Q: The target is a bacterial lipocalin from Owenweeksia hongkongensis, with this sequence: MEHSSILNKILTALGSLMLLMGCSVNQPLETAKDVSLEKYQGVWYDIAHLPQKLQDDCRCVTAEYTLKDGFVEVFNTCYNKESGQVSTITGKATTSTESGDNSQLQVQFFWPFKGDYYIIKIEPNYSYAMVGAPDRESLWILCREPQPAAVKLKEYLNLAEELGFNTSNLVYTDQSCYNAKELK

The starting nanobody, numbered sequentially like the target, is: QVQLVESVGGLVQPGDSLRLSCAASGPPELVRVMAWFRQVPGKEREFVSHIIGDRLTFYADSVEGRFTISRDSAKRTVYLQMNTLAPEDTAAYYCAAEGKSGRDLNNPDSYDSWGQGTLVTVSS

Predicted starting complex, target first:
């Protein structure tokens, strides 16, 4: 029952156990406590993120969150590096649990697909946030300003690495469109 | 349903300034993205500027640094401040709203609602 039985169960249910082993191999992802979705509202600038197909060719990236009755409306913008086009996408974020834990959401842009949106860290004044998924394949560092303070960015990068995210793969978003002088 | 009403344009001299406004009616979510386009007769509508929410602004290269798009605090009126006008800025100016999700906001086809247009003439 011990060693060989465990191996056989793993091999027989490889697809299902691979999903379960994936969950059990990764440490649970701790999230921020007492998150206020009301305070989370408004515009956030994407400072850095792990590679995402929807963001491959984006610069000047923002996410705007609006609290609605029963969900958070997600409104993302992207300035395409290659074409110069600006595009938008709308999604909905809902809590993953009945308990109303505002730090653990799922975001849906296209039915029926949902992505995990865990608020890992949030500053007391809601000026910086770290968002990711429990599998550590998705991560965003968000700021209320287009250019982060270097000390704060380093603090967030160190935390991401400590939590098991691959910080060497981070993409740093060019937010120069939103610099005050360049925008005017 | 969204209705858009542009201010009256004008005839100005090169180097002059002119401010256009666009008053919008309708649900706030349908006017989150608003834009200005312009059209010279016989040509396609050309992107000028757009604003997303109350401060995310973008400009065509031909107007950047000269034109400024803005929105009032109630987000019901969008403005286009046009400085250092030149004869090549002569066109019918249109405001537009209701950008379609997942679409290029510099493309006129991405907008569902349009104003009637207003003529700006910069004499040569």
């Amino acid at each position: 029952m011990e060693h060989s039985s465990i191996l056989n169960k793993i091999l027989t249910a490889l697809g299902s156990l691979m999903l379960l082993m994936g969950c059990s191999v990764n440490q649970p992802l701790e999230t921020a406590k007492d998150v206020s979705l009301e305070k989370y509202q408004g515009v956030w600038y994407d400072i850095a993120h792990l590679p995402q197909k929807l963001q491959d060719d984006c610069r000047c990236v923002t996410a705007e969150y609006t609290l609605k009755d029963g969900f958070v409306e997600v409104f993302n913008t992207c300035y395409n590096k290659e074409s110069g086009q600006v595009s938008t996408i709308t999604g909905k974020a809902t809590t993953s649990t009945e308990s109303g834990d505002n730090s653990q959401l799922q975001v849906q842009f296209f039915w029926p697909f949902k992505g995990d949106y865990y608020i890992i860290k949030i500053e007391p004044n809601y000026s910086y946030a770290m968002v990711g998924a429990p599998d550590r394949e998705s991560l965003w560092i968000l700021c209320r300003e287009p250019q982060p303070a270097a000390v704060k960015l380093k603090e967030y990068l160190n935390l991401a690495e400590e939590l098991g995210f691959n910080t060497s793969n981070l993409v740093y978003t060019d937010q120069s469109c939103y610099n005050a002088k360049e925008l005017k | 349903q969204v209705q858009l009403v542009e201010s009256v344009g004008g005839l100005v001299q090169p180097g002059d300034s002119l401010r256009l406004s666009c008053a919008a009616s309708g649900p706030p979510e349908l006017v989150r993205v608003m834009a200005w386009f312009r059209q010279v007769p016989g040509k396609e509508r050309e992107f000028v500027s757009h604003i997303i929410g109350d401060r995310l602004t973008f400009y065509a290269d031909s107007v950047e640094g000269r034109f400024t798009i803005s929105r009032d605090s109630a987000k019901r009126t969008v403005y286009l401040q046009m400085n250092t006008l030149a004869p090549e800025d002569t066109a019918a100016y249109y405001c537009a709203a209701e950008g379609k999700s997942g679409r290029d906001l510099n493309n006129p086809d991405s907008y569902d609602s349009w104003g009637q247009g207003t003529l700006v003439t910069v004499s040569s």

A: None of these binders has been made or tested, so all structures and outcomes are computed predictions.

Q: What happens when the binder's arginine 32, in CDR1, is changed to asparagine?

A: The mutant comes out behind in the prediction. Neither it nor the starting design settles into a reliable position on the target, so contacts cannot explain the difference. The starting design remains the parent.

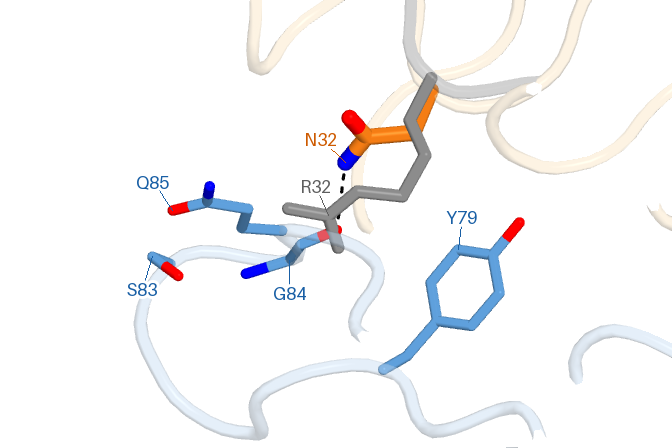
Arginine 32 to asparagine near the target's Tyr79, Gly84 and Gln85, with the old binder overlaid on the new pose, the old side chain gray, the new one orange and target residues blue. Throughout, dashed lines are the polar contacts of just the one model drawn; a bond that most other predictions lack is treated as absent in the text.

Q: What about glycine 102 to alanine, in CDR3?

A: The modelled interaction gets much stronger, and this mutant becomes the parent. The binder now has a well-defined pose, in which the backbone of Ala102 hydrogen bonds to the target's Thr88, including a backbone-to-backbone bond. Alanine is less flexible than glycine, so it may hold the loop in a shape that pairs with this target strand.

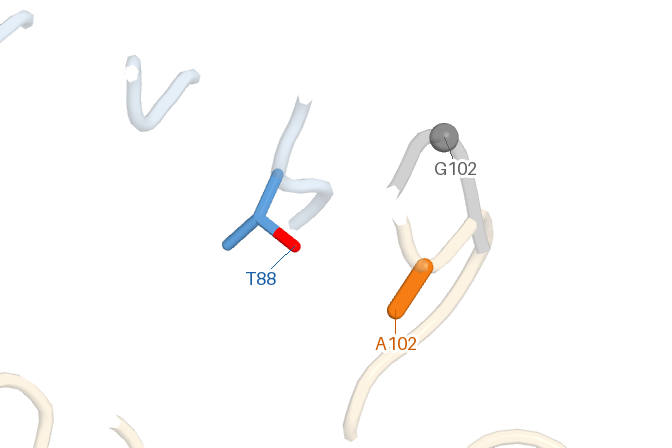
Glycine 102 to alanine beside the target's Thr88, with the old binder overlaid on the new pose.

Q: In CDR2, how does aspartate 54 to serine fare?

A: It falls behind the parent in the prediction. Neither residue keeps a consistent contact with the target. The binder's neighboring Arg55 gains a salt bridge to the target's Glu145, but that does not account for the setback. Asp54 stays.

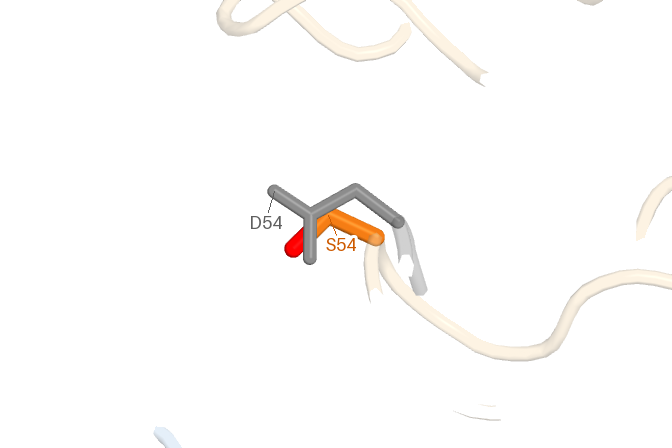
Aspartate 54 to serine, with no target residue close enough to be drawn.

Q: And leucine 56 to isoleucine, in the same loop?

A: The modelled interaction gets much weaker, so Leu56 is kept. Leucine rests against Tyr178 in a target helix, while isoleucine touches that residue plus Thr62 and Tyr79. The added contacts do not explain the result. Isoleucine branches closer to the backbone, and that shape may suit the site poorly.

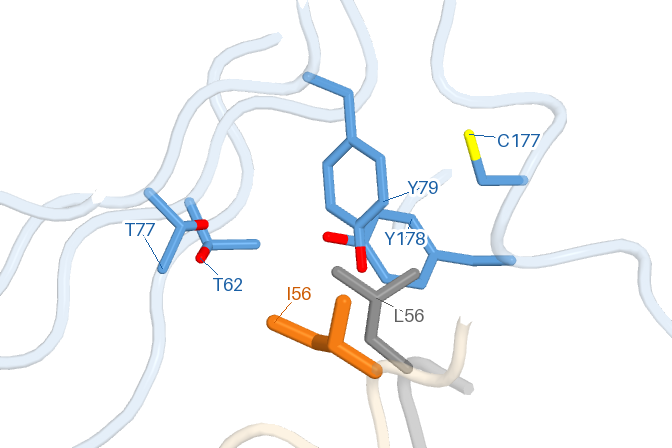
Leucine 56 to isoleucine among the target's Thr62, Tyr79 and Tyr178.

Q: What does phenylalanine 58 to tyrosine do, also in CDR2?

A: This mutant comes out behind in the prediction and is dropped. Both rings lie against the target's Tyr79 and Val86. The added hydroxyl finds no hydrogen-bond partner on the target, though the unchanged contacts leave the cause unclear.

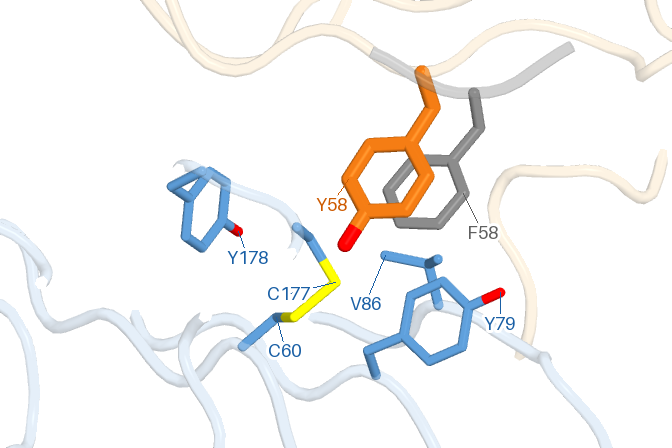
Phenylalanine 58 to tyrosine near the target's Tyr79 and Val86.

Q: Back in CDR3, what about glycine 99 to phenylalanine?

A: The prediction puts it far behind, and Gly99 stays. Glycine only grazes the target's Phe75 and Thr90, and phenylalanine makes no lasting contact at all. The binder's Glu29 also loses its salt bridge to the target's Lys68. The loop probably needs glycine's small size or backbone freedom here.

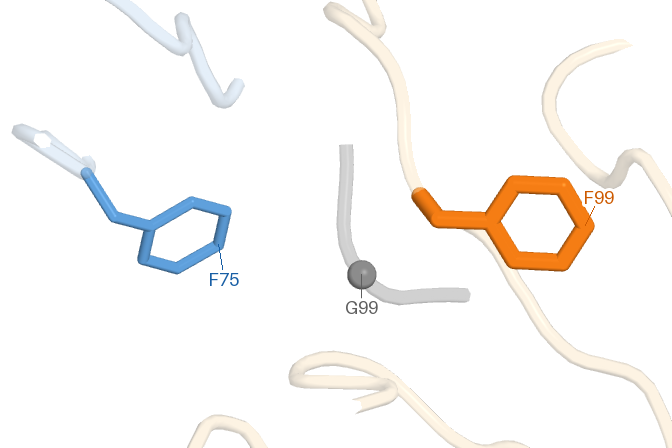
Glycine 99 to phenylalanine near the target's Phe75.

Q: How does leucine 105 to asparagine, further along CDR3, compare?

A: The modelled interaction becomes far weaker, so the parent is unchanged. Leu105 both packs against the target's Val86 and forms a backbone-to-backbone hydrogen bond with it. With asparagine, the binder has no dependable pose. A polar amide is probably a poor replacement for leucine against a hydrophobic valine.

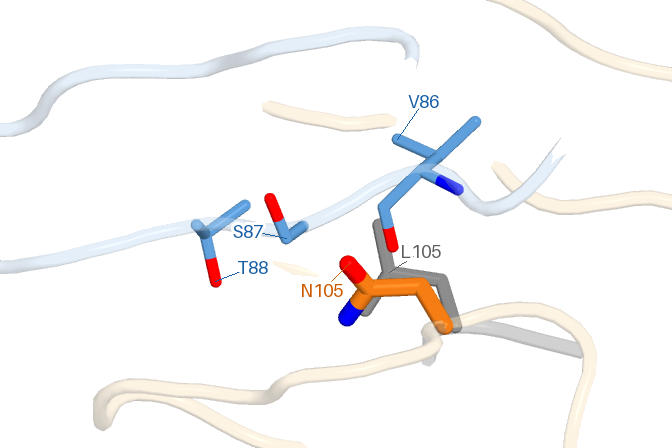
Leucine 105 to asparagine near the target's Val86, Ser87 and Thr88.

Q: What follows from arginine 55 to glycine, in CDR2?

A: That mutant lands far behind in the prediction. In the parent, Arg55 hydrogen bonds to the target's Tyr45 and lies against its Tyr178. Glycine has no side chain for either job, and the pose becomes uncertain, which suggests that arginine helps anchor the loop. Arg55 is retained.

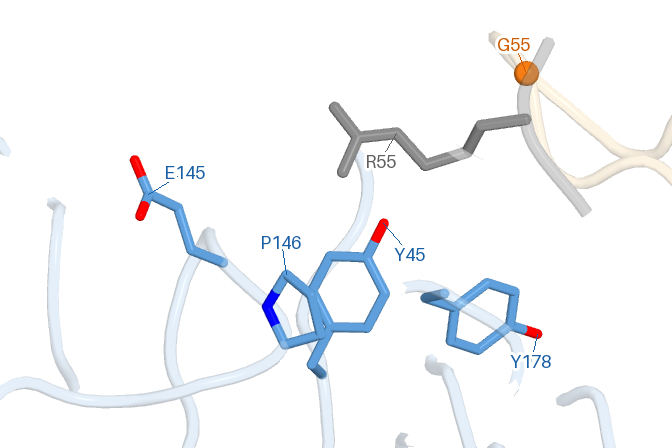
Arginine 55 to glycine near the target's Tyr45 and Tyr178.

Q: And serine 101 to histidine, in CDR3?

A: The modelled interaction weakens sharply, and serine stays. Its hydroxyl hydrogen bonds to the backbone of the target's Thr90, whereas the histidine mutant cannot be placed with confidence. The larger ring may be unable to make that close approach to the strand.

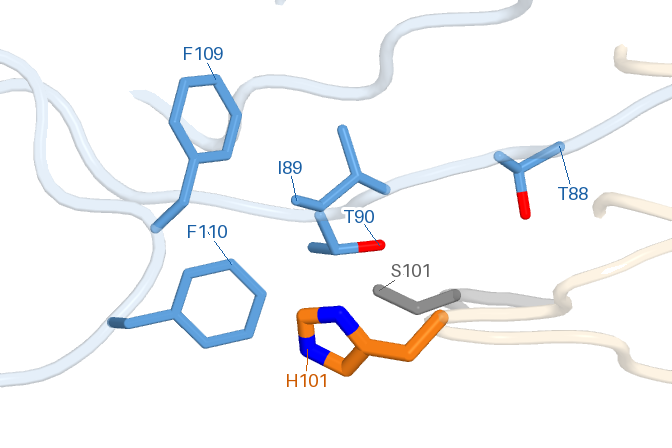
Serine 101 to histidine near the target's Thr88, Ile89 and Thr90.

Q: What if leucine 56 goes to phenylalanine?

A: It comes out behind in the prediction, leaving Leu56 in place. The ring keeps the contact with the target's Tyr178 and adds Tyr45 and Thr62, but the binder's Phe58 loses its packing on the target's Val86. The extra bulk may shift the loop. As with isoleucine, shape seems to matter more than touching additional residues.

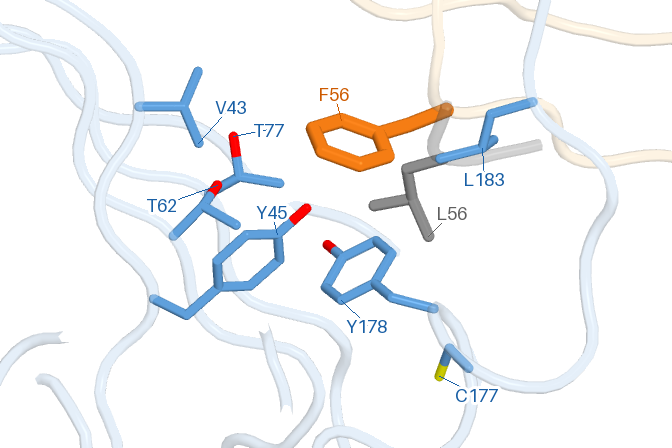
Leucine 56 to phenylalanine among the target's Tyr45, Thr62 and Tyr178.

Q: How about phenylalanine 58 to lysine?

A: The modelled interaction gets stronger, and this mutant is the new parent, carrying Ala102 and Lys58. The ring's packing on the target's Tyr79 and Val86 gives way to a hydrogen bond with the backbone of its Gly84. A long, flexible side chain ending in an amine can plausibly reach a backbone carbonyl that tyrosine's rigidly held hydroxyl cannot.

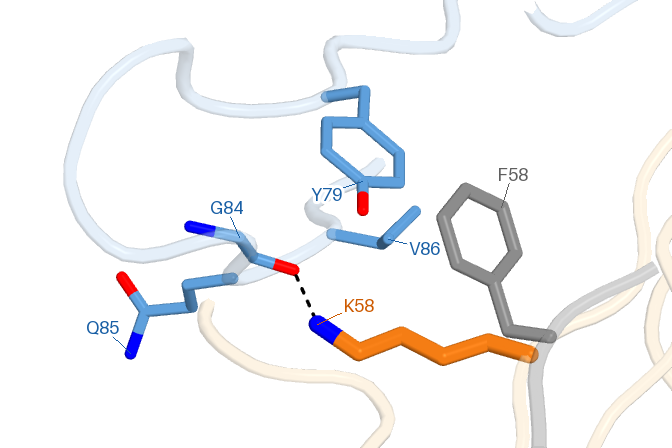
Phenylalanine 58 to lysine near the target's Tyr79, Gly84 and Val86.

Q: On this parent, what does serine 101 to tyrosine do?

A: The mutant trails in the prediction and is set aside. Ser101 now hydrogen bonds to both the backbone and side chain of the target's Thr90, and tyrosine trades those bonds for packing on Ile89. The binder's Lys100 also loses its backbone bond to the target's Thr88.

Elsewhere, the binder's Arg32, Val33 and Glu98 gain, respectively, a salt bridge to the target's Glu64, packing on Phe75 and a hydrogen bond to Thr88. These apparently fail to make up for the looser hold on the strand.

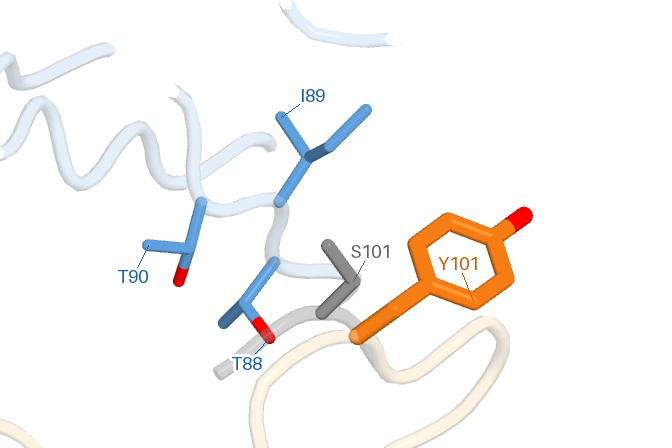
Serine 101 to tyrosine beside the target's Thr88, Ile89 and Thr90.

Q: And leucine 105 to phenylalanine?

A: The modelled interaction gets much weaker, so Leu105 stays. Leucine's packing and backbone bond with the target's Val86 give way to an unreliable pose, as they did with asparagine. Hydrophobicity alone is therefore unlikely to be enough, and leucine's size and shape probably matter too.

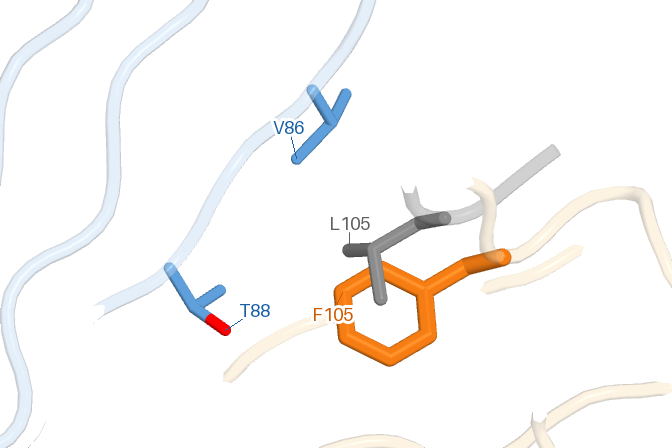
Leucine 105 to phenylalanine near the target's Val86 and Thr88.

Q: Next door in CDR3, what about aspartate 104 to glycine?

A: The prediction places it behind the parent, and Asp104 is kept. Aspartate packs against the target's Gln85, while glycine only brushes Gln85, Val86 and Ser87. The binder's Lys100 loses its bond to the target's Thr88, and Ser101 loses its bonds to Thr90. The binder's Arg32 does gain a salt bridge and packing with the target's Glu64, and Val33 meets Phe75. Still, the losses along CDR3 suggest that glycine loosens the loop.

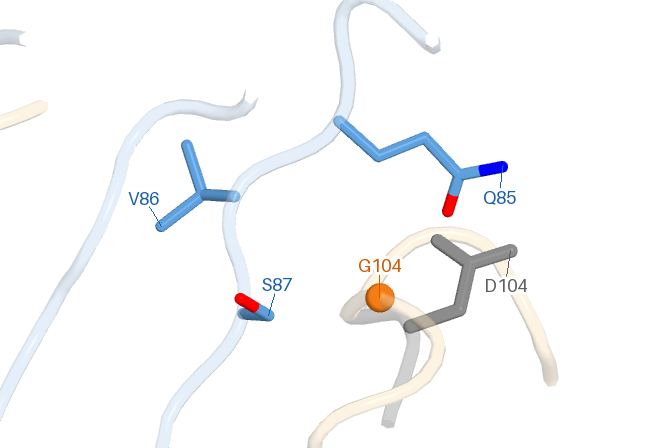
Aspartate 104 to glycine beside the target's Gln85, Val86 and Ser87.

Q: How does serine 101 to valine turn out?

A: It comes out far behind in the prediction and is discarded. Valine has no hydroxyl to bond with the target's Thr90 and makes only glancing contact with Thr88 and Ile89. The binder's Lys100 and Ala102 each lose a backbone hydrogen bond to the target's Thr88.

In exchange, Lys100 pairs with the backbone of the target's Thr90, and the binder's Glu98 and Val33 reach the target's Thr88 and Phe75, respectively. The loop seems to settle less favorably without a hydroxyl to fix it.

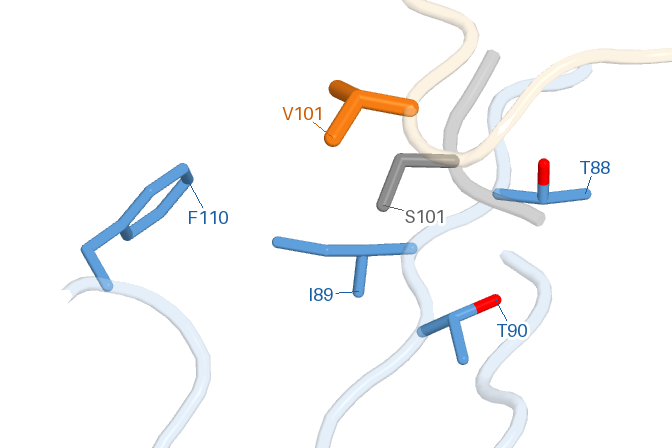
Serine 101 to valine near the target's Thr88, Ile89 and Thr90.

Q: And serine 101 to threonine?

A: The modelled interaction gets stronger, and Thr101 joins Ala102 and Lys58 in the parent. Threonine keeps both of serine's hydrogen bonds to the target's Thr90 and adds packing on Ile89. The binder's Lys100 also gains a salt bridge to the target's Glu73 and packing on Thr90.

Valine has a similar shape without the hydroxyl, tyrosine holds its hydroxyl much further out, and histidine is bulky and has none. Together they suggest that the site wants a hydroxyl close to the backbone, with room for a methyl beside it.

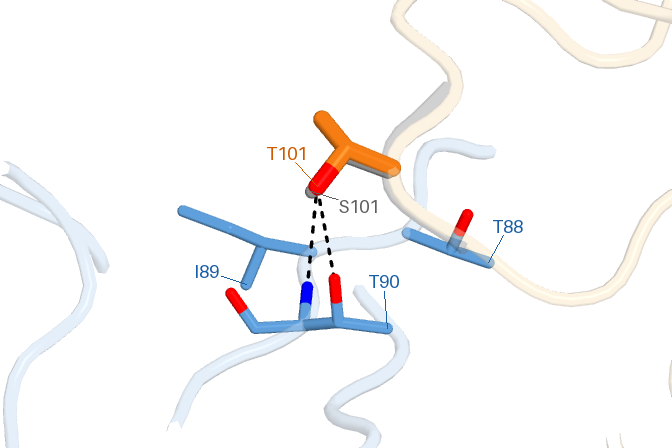
Serine 101 to threonine beside the target's Thr88, Ile89 and Thr90.

Q: What does arginine 55 to glycine do in this parent?

A: The substitution again makes the modelled interaction far weaker, so Arg55 remains. Here arginine forms a salt bridge with the target's Glu64, hydrogen bonds to Thr62 and packs against Val43 and Tyr178. Glycine keeps only a faint touch on Tyr178. The binder's Lys100 also loses its packing on the target's Thr90, and Thr101 loses a hydrogen bond to it, suggesting that the CDR2 anchor helps seat CDR3.

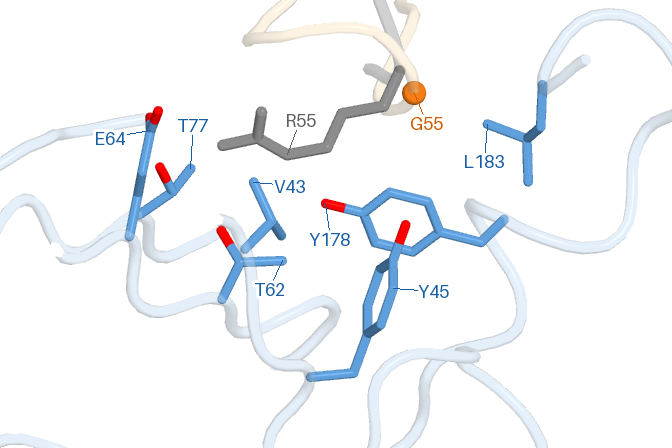
Arginine 55 to glycine among the target's Val43, Thr62, Glu64 and Tyr178.

Q: Which design is the best overall?

A: The one combining glycine 102 to alanine, phenylalanine 58 to lysine and serine 101 to threonine. It comes out far ahead of the start in the prediction, with a confidently modelled interface.

Its sequence is: QVQLVESVGGLVQPGDSLRLSCAASGPPELVRVMAWFRQVPGKEREFVSHIIGDRLTKYADSVEGRFTISRDSAKRTVYLQMNTLAPEDTAAYYCAAEGKTARDLNNPDSYDSWGQGTLVTVSS

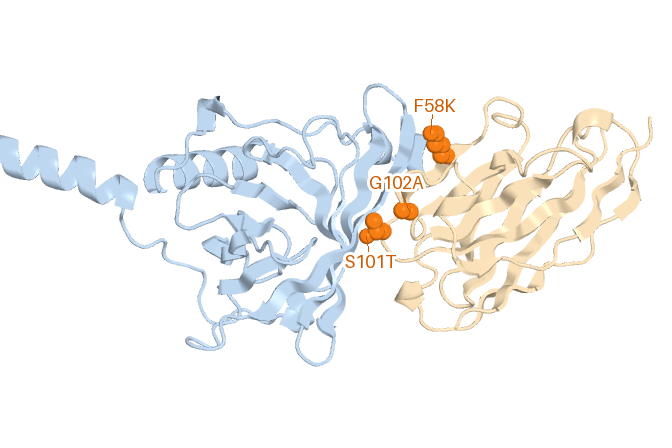
The whole final complex, with the target pale blue, the binder pale orange and the side chains that differ from the start shown as orange spheres.

Q: What does this target want from a binder?

A: The predictions favor a CDR3 that lies along the target strand from Gln85 to Thr90, using backbone hydrogen bonds and closely fitting side chains. That means a short hydroxyl-bearing residue at binder position 101, preferably threonine, and alanine over glycine at 102. It also means keeping glycine at 99, aspartate at 104, and leucine at 105 against the target's Val86.

In CDR2, they favor arginine at 55 for the target's Glu64 and Tyr178, leucine at 56 beside Tyr178, and lysine at 58 to reach the Gly84 backbone. Asp54 is preferred to serine despite making no direct contact.

The final model also has salt bridges from the binder's Glu29 to the target's Lys68, and from the binder's Arg32 and Lys100 to the target's Glu73. The binder's His50 and Ile52 pack on the target's Val86 and Thr77, respectively. Of these positions, only 32 is varied, and only before there is a reliable pose.

The predictions argue against aromatic rings at binder positions 56, 58, 99, 101 and 105, and against glycine at 55 or 104. They also disfavor isoleucine at 56, valine at 101 and asparagine at 105, so even a replacement of similar size needs the shape and polarity that its site calls for.